# A nanobody on the helix and strand edge of a Paracoccus monooxygenase

The binder covers a patch of a Paracoccus monooxygenase where an alanine-rich helical stretch lies beside a β-strand. It is a 125-residue nanobody that meets this surface mainly through its third binding loop, CDR3. All structures and outcomes here are computed, with binding judged from predicted interfaces rather than measured.

Target sequence: MQLIVRYTHADPATFRTAFDADAEDRGRNGLTLLQLWREDDGHSWALFQVGNPKAARDYLKGAAAVFAAQAGVTATDAHFVETV

Starting nanobody: DVQLVESGGGLVQPGGSLRLSCAASGRTESIKLIGWFRQAPGKEREFVVAIDRDGSTVDAVSLEGRFTISRDNAKNTVYLQINSLRPEDTAVYYCASYQKIYVGSGSYYRYEFYWGQGTLVTVSS

Numbering is sequential along each chain, with no antibody scheme. The target's helical face spans Arg57 to Gln70, and its strand runs from Thr74 to Phe80. At the start, binder residues 107, 109, 111 and 113 pair with that strand through backbone hydrogen bonds. Every change is in the binder, and each mutant is built from and compared with the reference, the best design so far.

## The CDR3 strand and its neighbours

What does Y111W/E112R do?

Result: Predicted affinity decreases sharply. In the reference, binder Tyr111 rests against target Leu60 and bonds to the Thr76 backbone, while Glu112 lies against target Ala75. The mutant cannot be placed reliably. Tryptophan may be too bulky here, but the charge reversal could also be responsible.

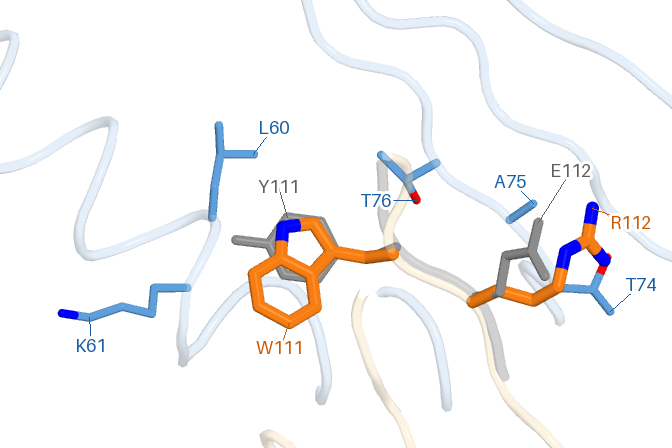
Y111W/E112R, laid onto the earlier pose near target Leu60, Ala75 and Thr76, with old side chains gray, new ones orange and target residues blue. The close-ups each come from a single predicted structure, whose polar contacts are dashed; the text follows the consensus of the predictions, so the two can differ.

How does Y98L/R110E fare?

Result: It is predicted to weaken binding. Binder Tyr98 covers target Ala65 and Ala68, whereas leucine only grazes Ala65. Arg110 forms a salt bridge with target Asp77, which glutamate would tend to repel. The binder slides two residues along the strand, so its Ser107 now pairs with target Ala78 and its Tyr109 with Thr76.

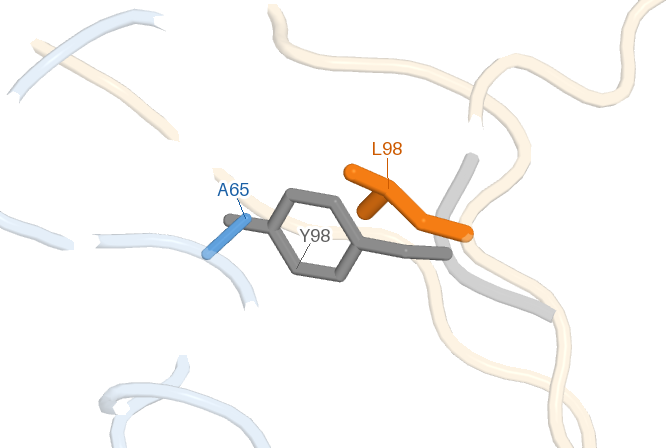
Y98L beside target Ala65, with the old binder laid onto the new pose.

What follows from K100E/Y102S/Y108G/F113V?

Result: Predicted affinity increases greatly, and this mutant becomes the reference. Binder positions 100 and 102 make no lasting contact before or after. Gly108 gives up tyrosine's contacts with target Asp77 and most of those with His79. Val113 keeps the backbone bond to target Thr74 but leaves Ala68 and Ala69.

Binder Tyr98 gains contact with target Ala64, and Tyr111 with Lys61, while hydrogen bonds to Arg57 and Phe80 disappear. Smaller side chains may let the loop settle closer to the helix, though no single change can be credited.

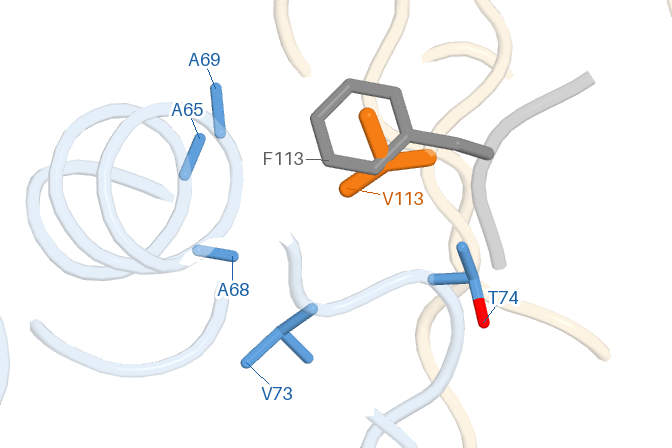
F113V near target Ala68, Ala69 and Thr74.

And S107A/Y109W?

Result: The pair is predicted to impair binding severely, and no dependable complex emerges. In the reference, binder Ser107 brushes target His79, while Tyr109 leans on Phe80 and pairs with the Ala78 backbone. The larger tryptophan may not fit, although the loss of serine could contribute.

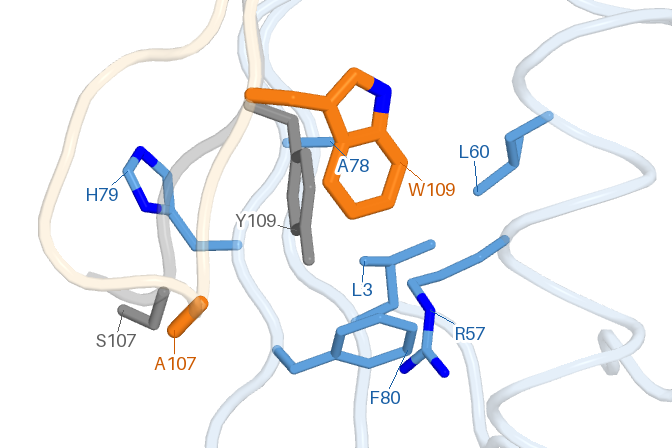
S107A/Y109W near target Arg57, Ala78, His79 and Phe80.

## The space between helix and strand

What is the effect of V58I/Y111F?

Result: It is predicted to improve binding, and both changes enter the reference. Binder Phe111 keeps tyrosine's contacts with target Leu60 and Lys61 and its backbone bond, and also nestles against Thr76. A ring without a hydroxyl may suit this largely nonpolar spot. Ile58, in CDR2, lightly touches target Ala63 and Val66, where valine had no lasting contact. Binder Tyr109 also gains contact with target Arg57 and Lys61.

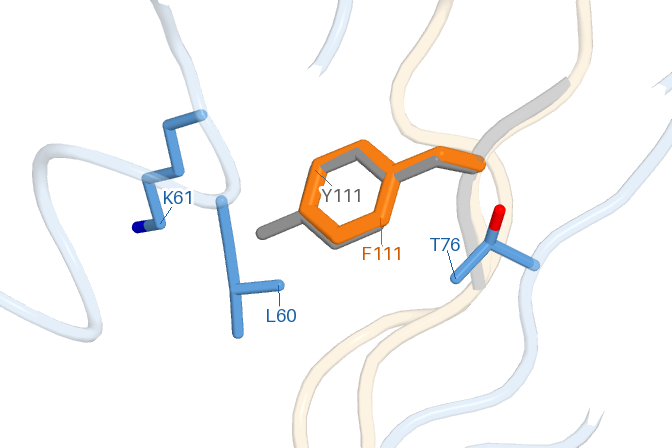
Y111F among target Leu60, Lys61 and Thr76.

How does Y98W/S107G compare?

Result: Predicted affinity decreases. Binder Trp98 retains tyrosine's hydrogen bond to the target Leu60 backbone and covers more helix, adding Ala64 and Ala68. Gly107 loses a faint contact with target Phe80. Elsewhere, binder Leu33, Phe37 and Tyr109 each lose a helix contact, so the larger ring may gain its surface at their expense.

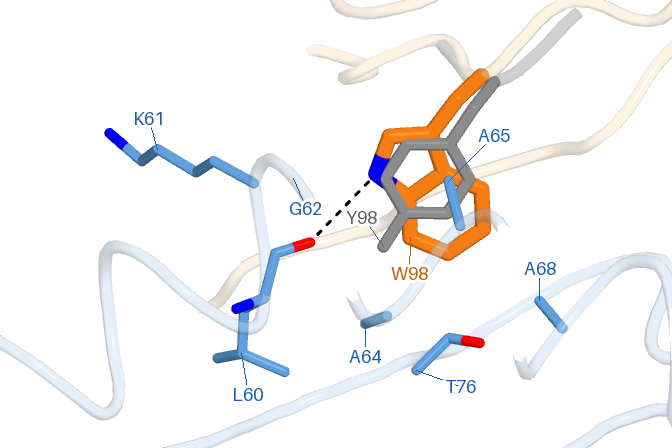
Y98W against target Leu60, Lys61, Ala64, Ala65 and Ala68.

What happens with I58V/Y109R?

Result: This mutant is predicted to weaken binding. Binder Tyr109 hydrogen-bonds to target Arg57 and lies against Arg57, Lys61 and Phe80. Arginine keeps only the backbone bond to Ala78 and brings a positive charge near Lys61, probably an unfavourable pairing. Val58 also gives up isoleucine's light helix contacts.

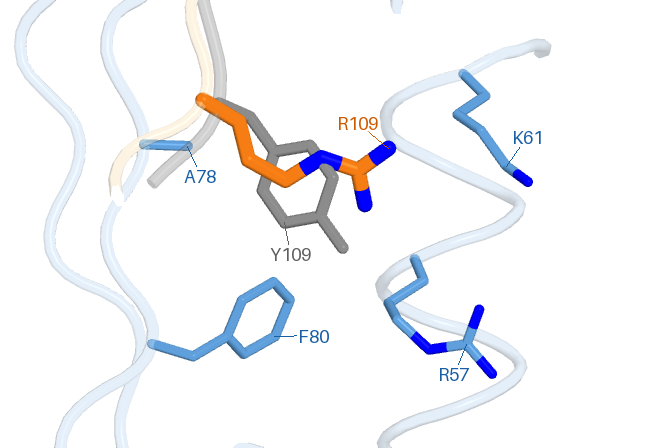
Y109R near target Arg57, Lys61, Ala78 and Phe80.

Where does R110Y/F111G lead?

Result: Predicted affinity decreases steeply, and the binder's position becomes uncertain. Tyrosine cannot replace Arg110's salt bridge with target Asp77, and glycine has no side chain to set against target Leu60, Lys61 and Thr76. Either loss could explain the result.

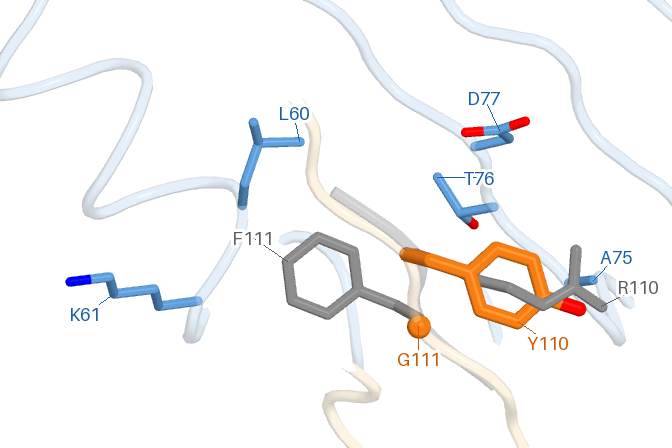
R110Y/F111G near target Leu60, Lys61, Thr76 and Asp77.

What about Y98W/R110V?

Result: It is predicted to impair binding strongly, with no trustworthy placement. Binder Tyr98, which meets target Leu60, Lys61 and Ala65, is enlarged, and Arg110's charge is removed. Trp98 still gave a defined complex alongside S107G, which suggests that losing the salt bridge to target Asp77 matters here.

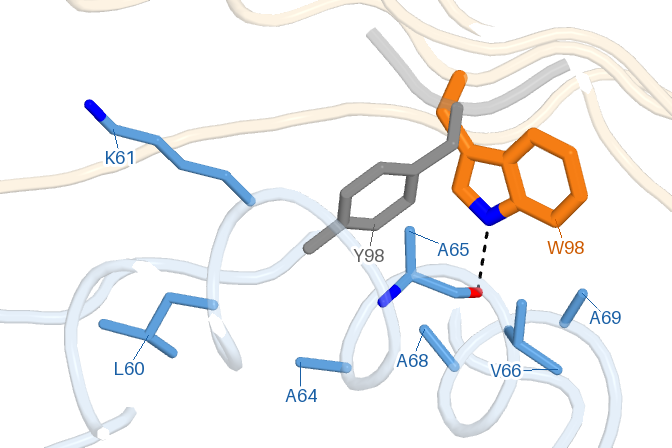
Y98W beside target Leu60, Lys61, Ala64 and Ala65.

## The Phe80 end of the strand

What does I58T/S107N bring?

Result: The pair is predicted to weaken binding, although both new residues make closer contact. Binder Thr58 settles against target Val66, and Asn107 touches Phe80 and bonds to its backbone. Meanwhile binder Leu33, Phe37 and Phe47 lose contacts with target Gly62, Gln70 and Val66, respectively, and a few others form. This reshuffling does not clearly explain the outcome.

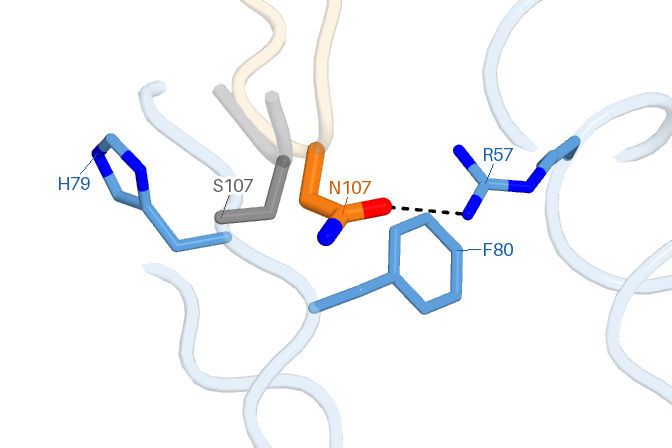
S107N near target Arg57, His79 and Phe80.

How does S107L/G108D/Y109P/F111T turn out?

Result: Predicted affinity decreases drastically, and the complex cannot be modelled with confidence. Proline at binder position 109 lacks the amide hydrogen used in strand pairing, a likely problem opposite target Ala78. The rings that met target Phe80 and Leu60 are both gone, and Asp108 adds negative charge near target Asp77. These effects cannot be separated from each other or from that of Leu107.

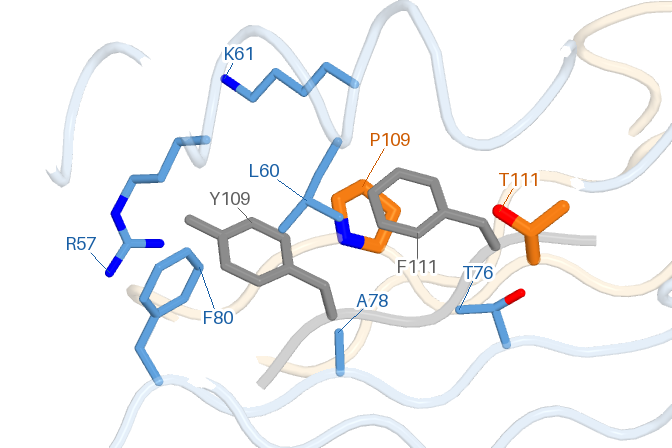
Y109P/F111T near target Leu60, Thr76, Ala78 and Phe80.

What comes of S107Y/Y109F?

Result: It is predicted to weaken binding greatly. Binder Phe109 still meets target Lys61 and Phe80 and pairs with Ala78, but loses both the hydrogen bond and the packing with Arg57. Tyr107, despite its size, only skims target residues 78 to 80. The hydroxyl at 109 may be important, though the bulk at 107 is another possible cause.

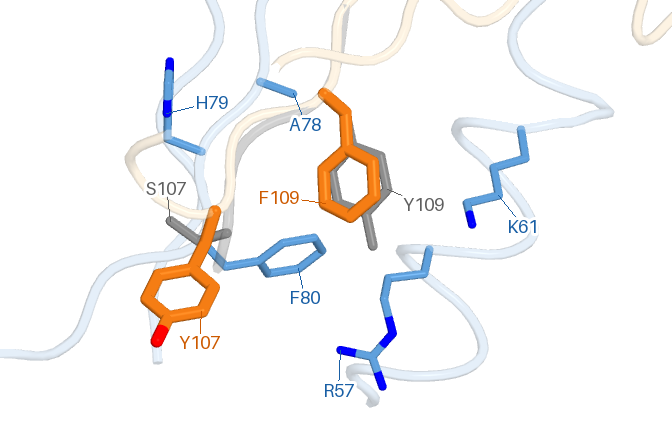
S107Y/Y109F near target Arg57, Lys61, His79 and Phe80.

What does Q99S/G106P do?

Result: Predicted affinity increases, and the mutant becomes the reference. Neither binder position holds a contact with the target before or after, so contacts do not explain the gain. Proline may stiffen the loop just before its paired strand, but its effect is not isolated from that of Ser99.

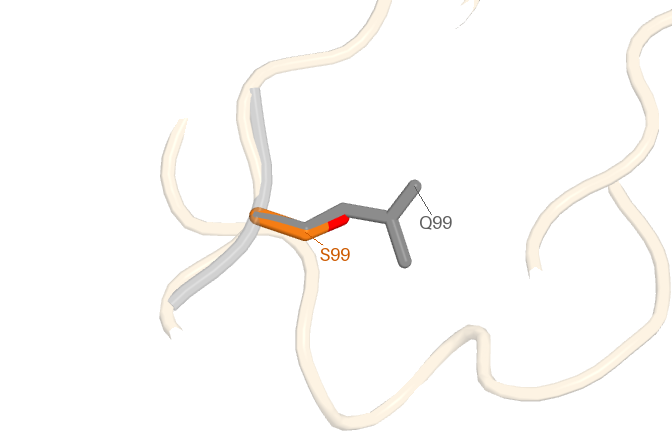
Q99S, with no target residue close enough to be drawn.

How does S107K/V113S fare?

Result: These changes are predicted to impair binding. Both binder positions keep their backbone bonds, 107 to target Phe80 and 113 to Thr74, while binder Leu33 and Phe37 lose touch with target Gly62 and Gln70. Serine favours a strand less than valine does, which may matter, but the contacts give no clear cause.

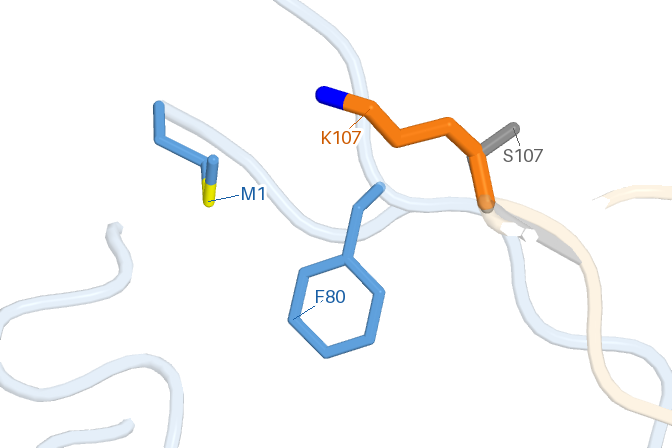
S107K near target Met1 and Phe80.

## The helix face and the flanks of the strand

What is the outcome of E100V/F111M?

Result: Predicted affinity decreases. In the current reference, binder Glu100 forms a salt bridge with target Lys61, which valine can only touch. Met111 keeps its contacts with target Leu60 and Thr76 but loses Lys61. Both changes thus appear to loosen the hold on the same lysine.

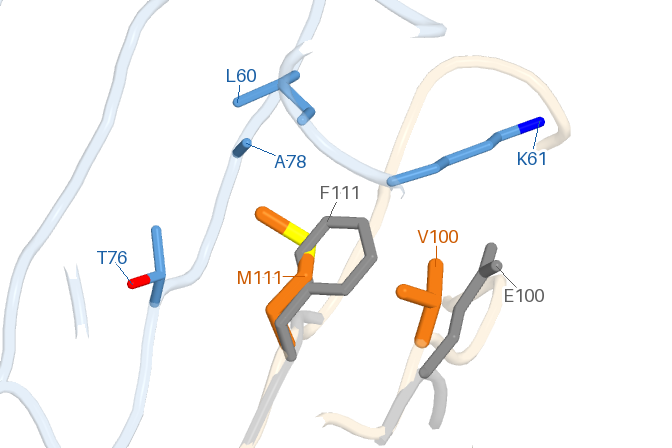
E100V/F111M near target Leu60, Lys61 and Thr76.

And L33I/G108R?

Result: Predicted affinity is essentially unchanged, so the reference stays. Binder Ile33, in CDR1, covers target Gly62 and Ala65 as leucine does. Arg108 lies against target His79, but binder Glu100 loses its salt bridge to Lys61. The gain and loss may offset each other.

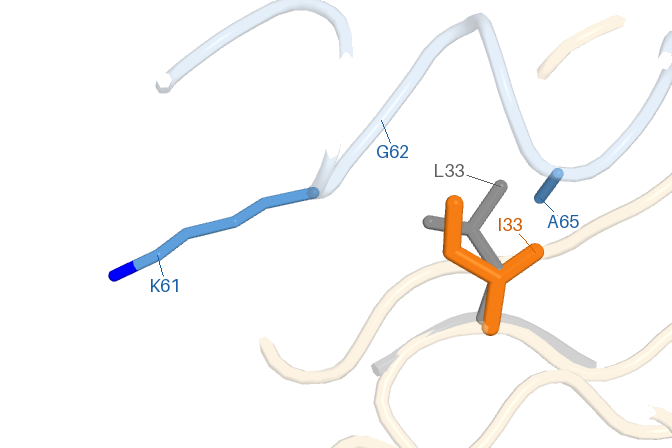
L33I beside target Lys61, Gly62 and Ala65.

What follows from S107A/F111L?

Result: The mutant is predicted to weaken binding. Binder Ala107 keeps the backbone bond to target Phe80. Leu111 keeps its own to Thr76, but loses the ring's packing against target Leu60, Lys61 and Thr76. Leucine probably fills this space less well than phenylalanine.

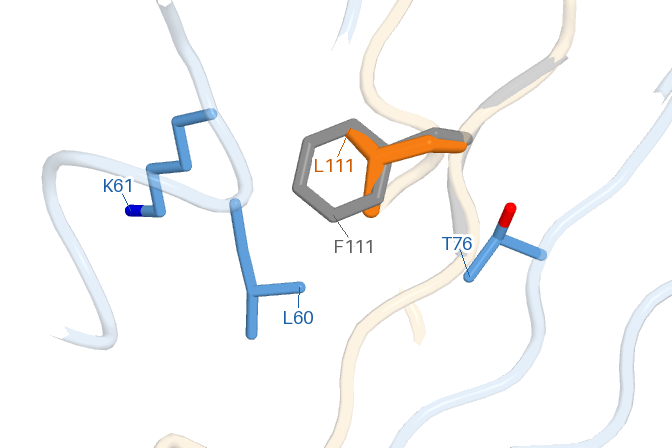
F111L among target Leu60, Lys61 and Thr76.

What does G108Y/V113F do?

Result: Restoring these two starting residues is predicted to impair binding. Binder Tyr108 regains target Asp77 and His79, and Phe113 regains Ala68 and Ala69. However, binder Leu33 and Phe37 lose helix contacts, and binder Lys32 comes near the similarly charged target Lys61. This suggests that at least one of the two smaller residues helps the overall fit.

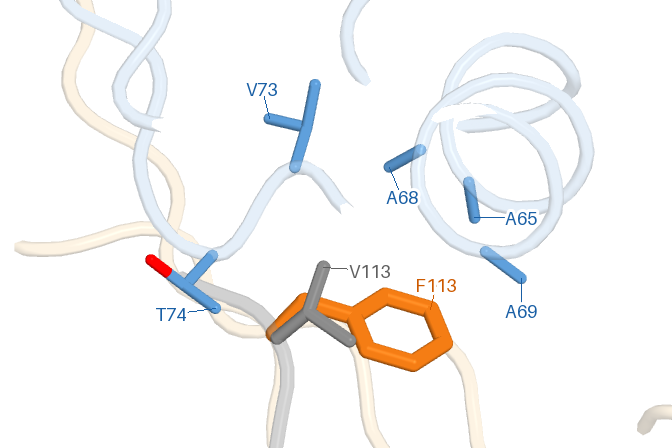
V113F near target Ala68, Ala69 and Thr74.

## The whole interface

The best design is the reference reached with Q99S/G106P, and it carries V58I/Q99S/K100E/Y102S/G106P/Y108G/Y111F/F113V. Its predicted affinity is far higher than that of the start, and its interface is modelled with confidence.

Final nanobody: DVQLVESGGGLVQPGGSLRLSCAASGRTESIKLIGWFRQAPGKEREFVVAIDRDGSTIDAVSLEGRFTISRDNAKNTVYLQINSLRPEDTAVYYCASYSEISVGSPSGYRFEVYWGQGTLVTVSS

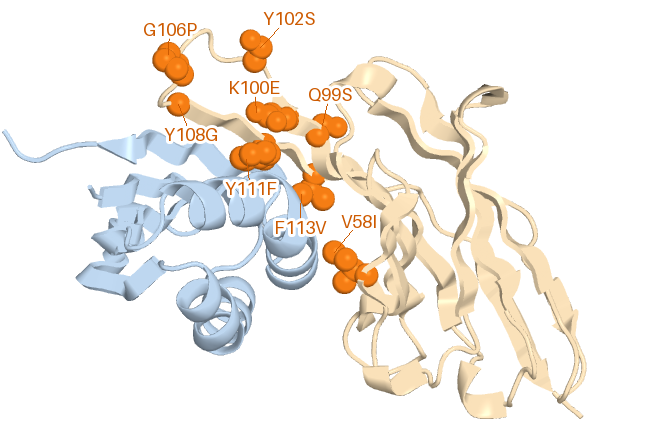
The whole final complex, with the target pale blue, the binder pale orange and side chains that differ from the start as orange spheres.

## What this target wants

The predictions favor a CDR3 that pairs with the target strand, with binder residues 107, 109, 111 and 113 bonded to Phe80, Ala78, Thr76 and Thr74. Along it they favor tyrosine at 109 against target Arg57, Lys61 and Phe80, arginine at 110 opposite Asp77, and phenylalanine at 111 between Leu60 and Thr76.

On the helix, they favor binder Tyr98 bonded to the Leu60 backbone and Glu100 beside Lys61, with nonpolar Leu33, Phe37, Phe47 and Trp115 over the rest of the face. Serine at 107 and valine at 113 are preferred, as is the combination of Ile58, Ser99, Ser102, Pro106 and Gly108. Because changes always come in groups, each individual preference is an inference.

The predictions argue against removing the positive charge at 110, placing arginine or proline at 109, shrinking the ring at 111, and using tryptophan at 98, 109 or 111. They also discourage restoring both rings at 108 and 113, where added local contacts come with weaker predicted binding.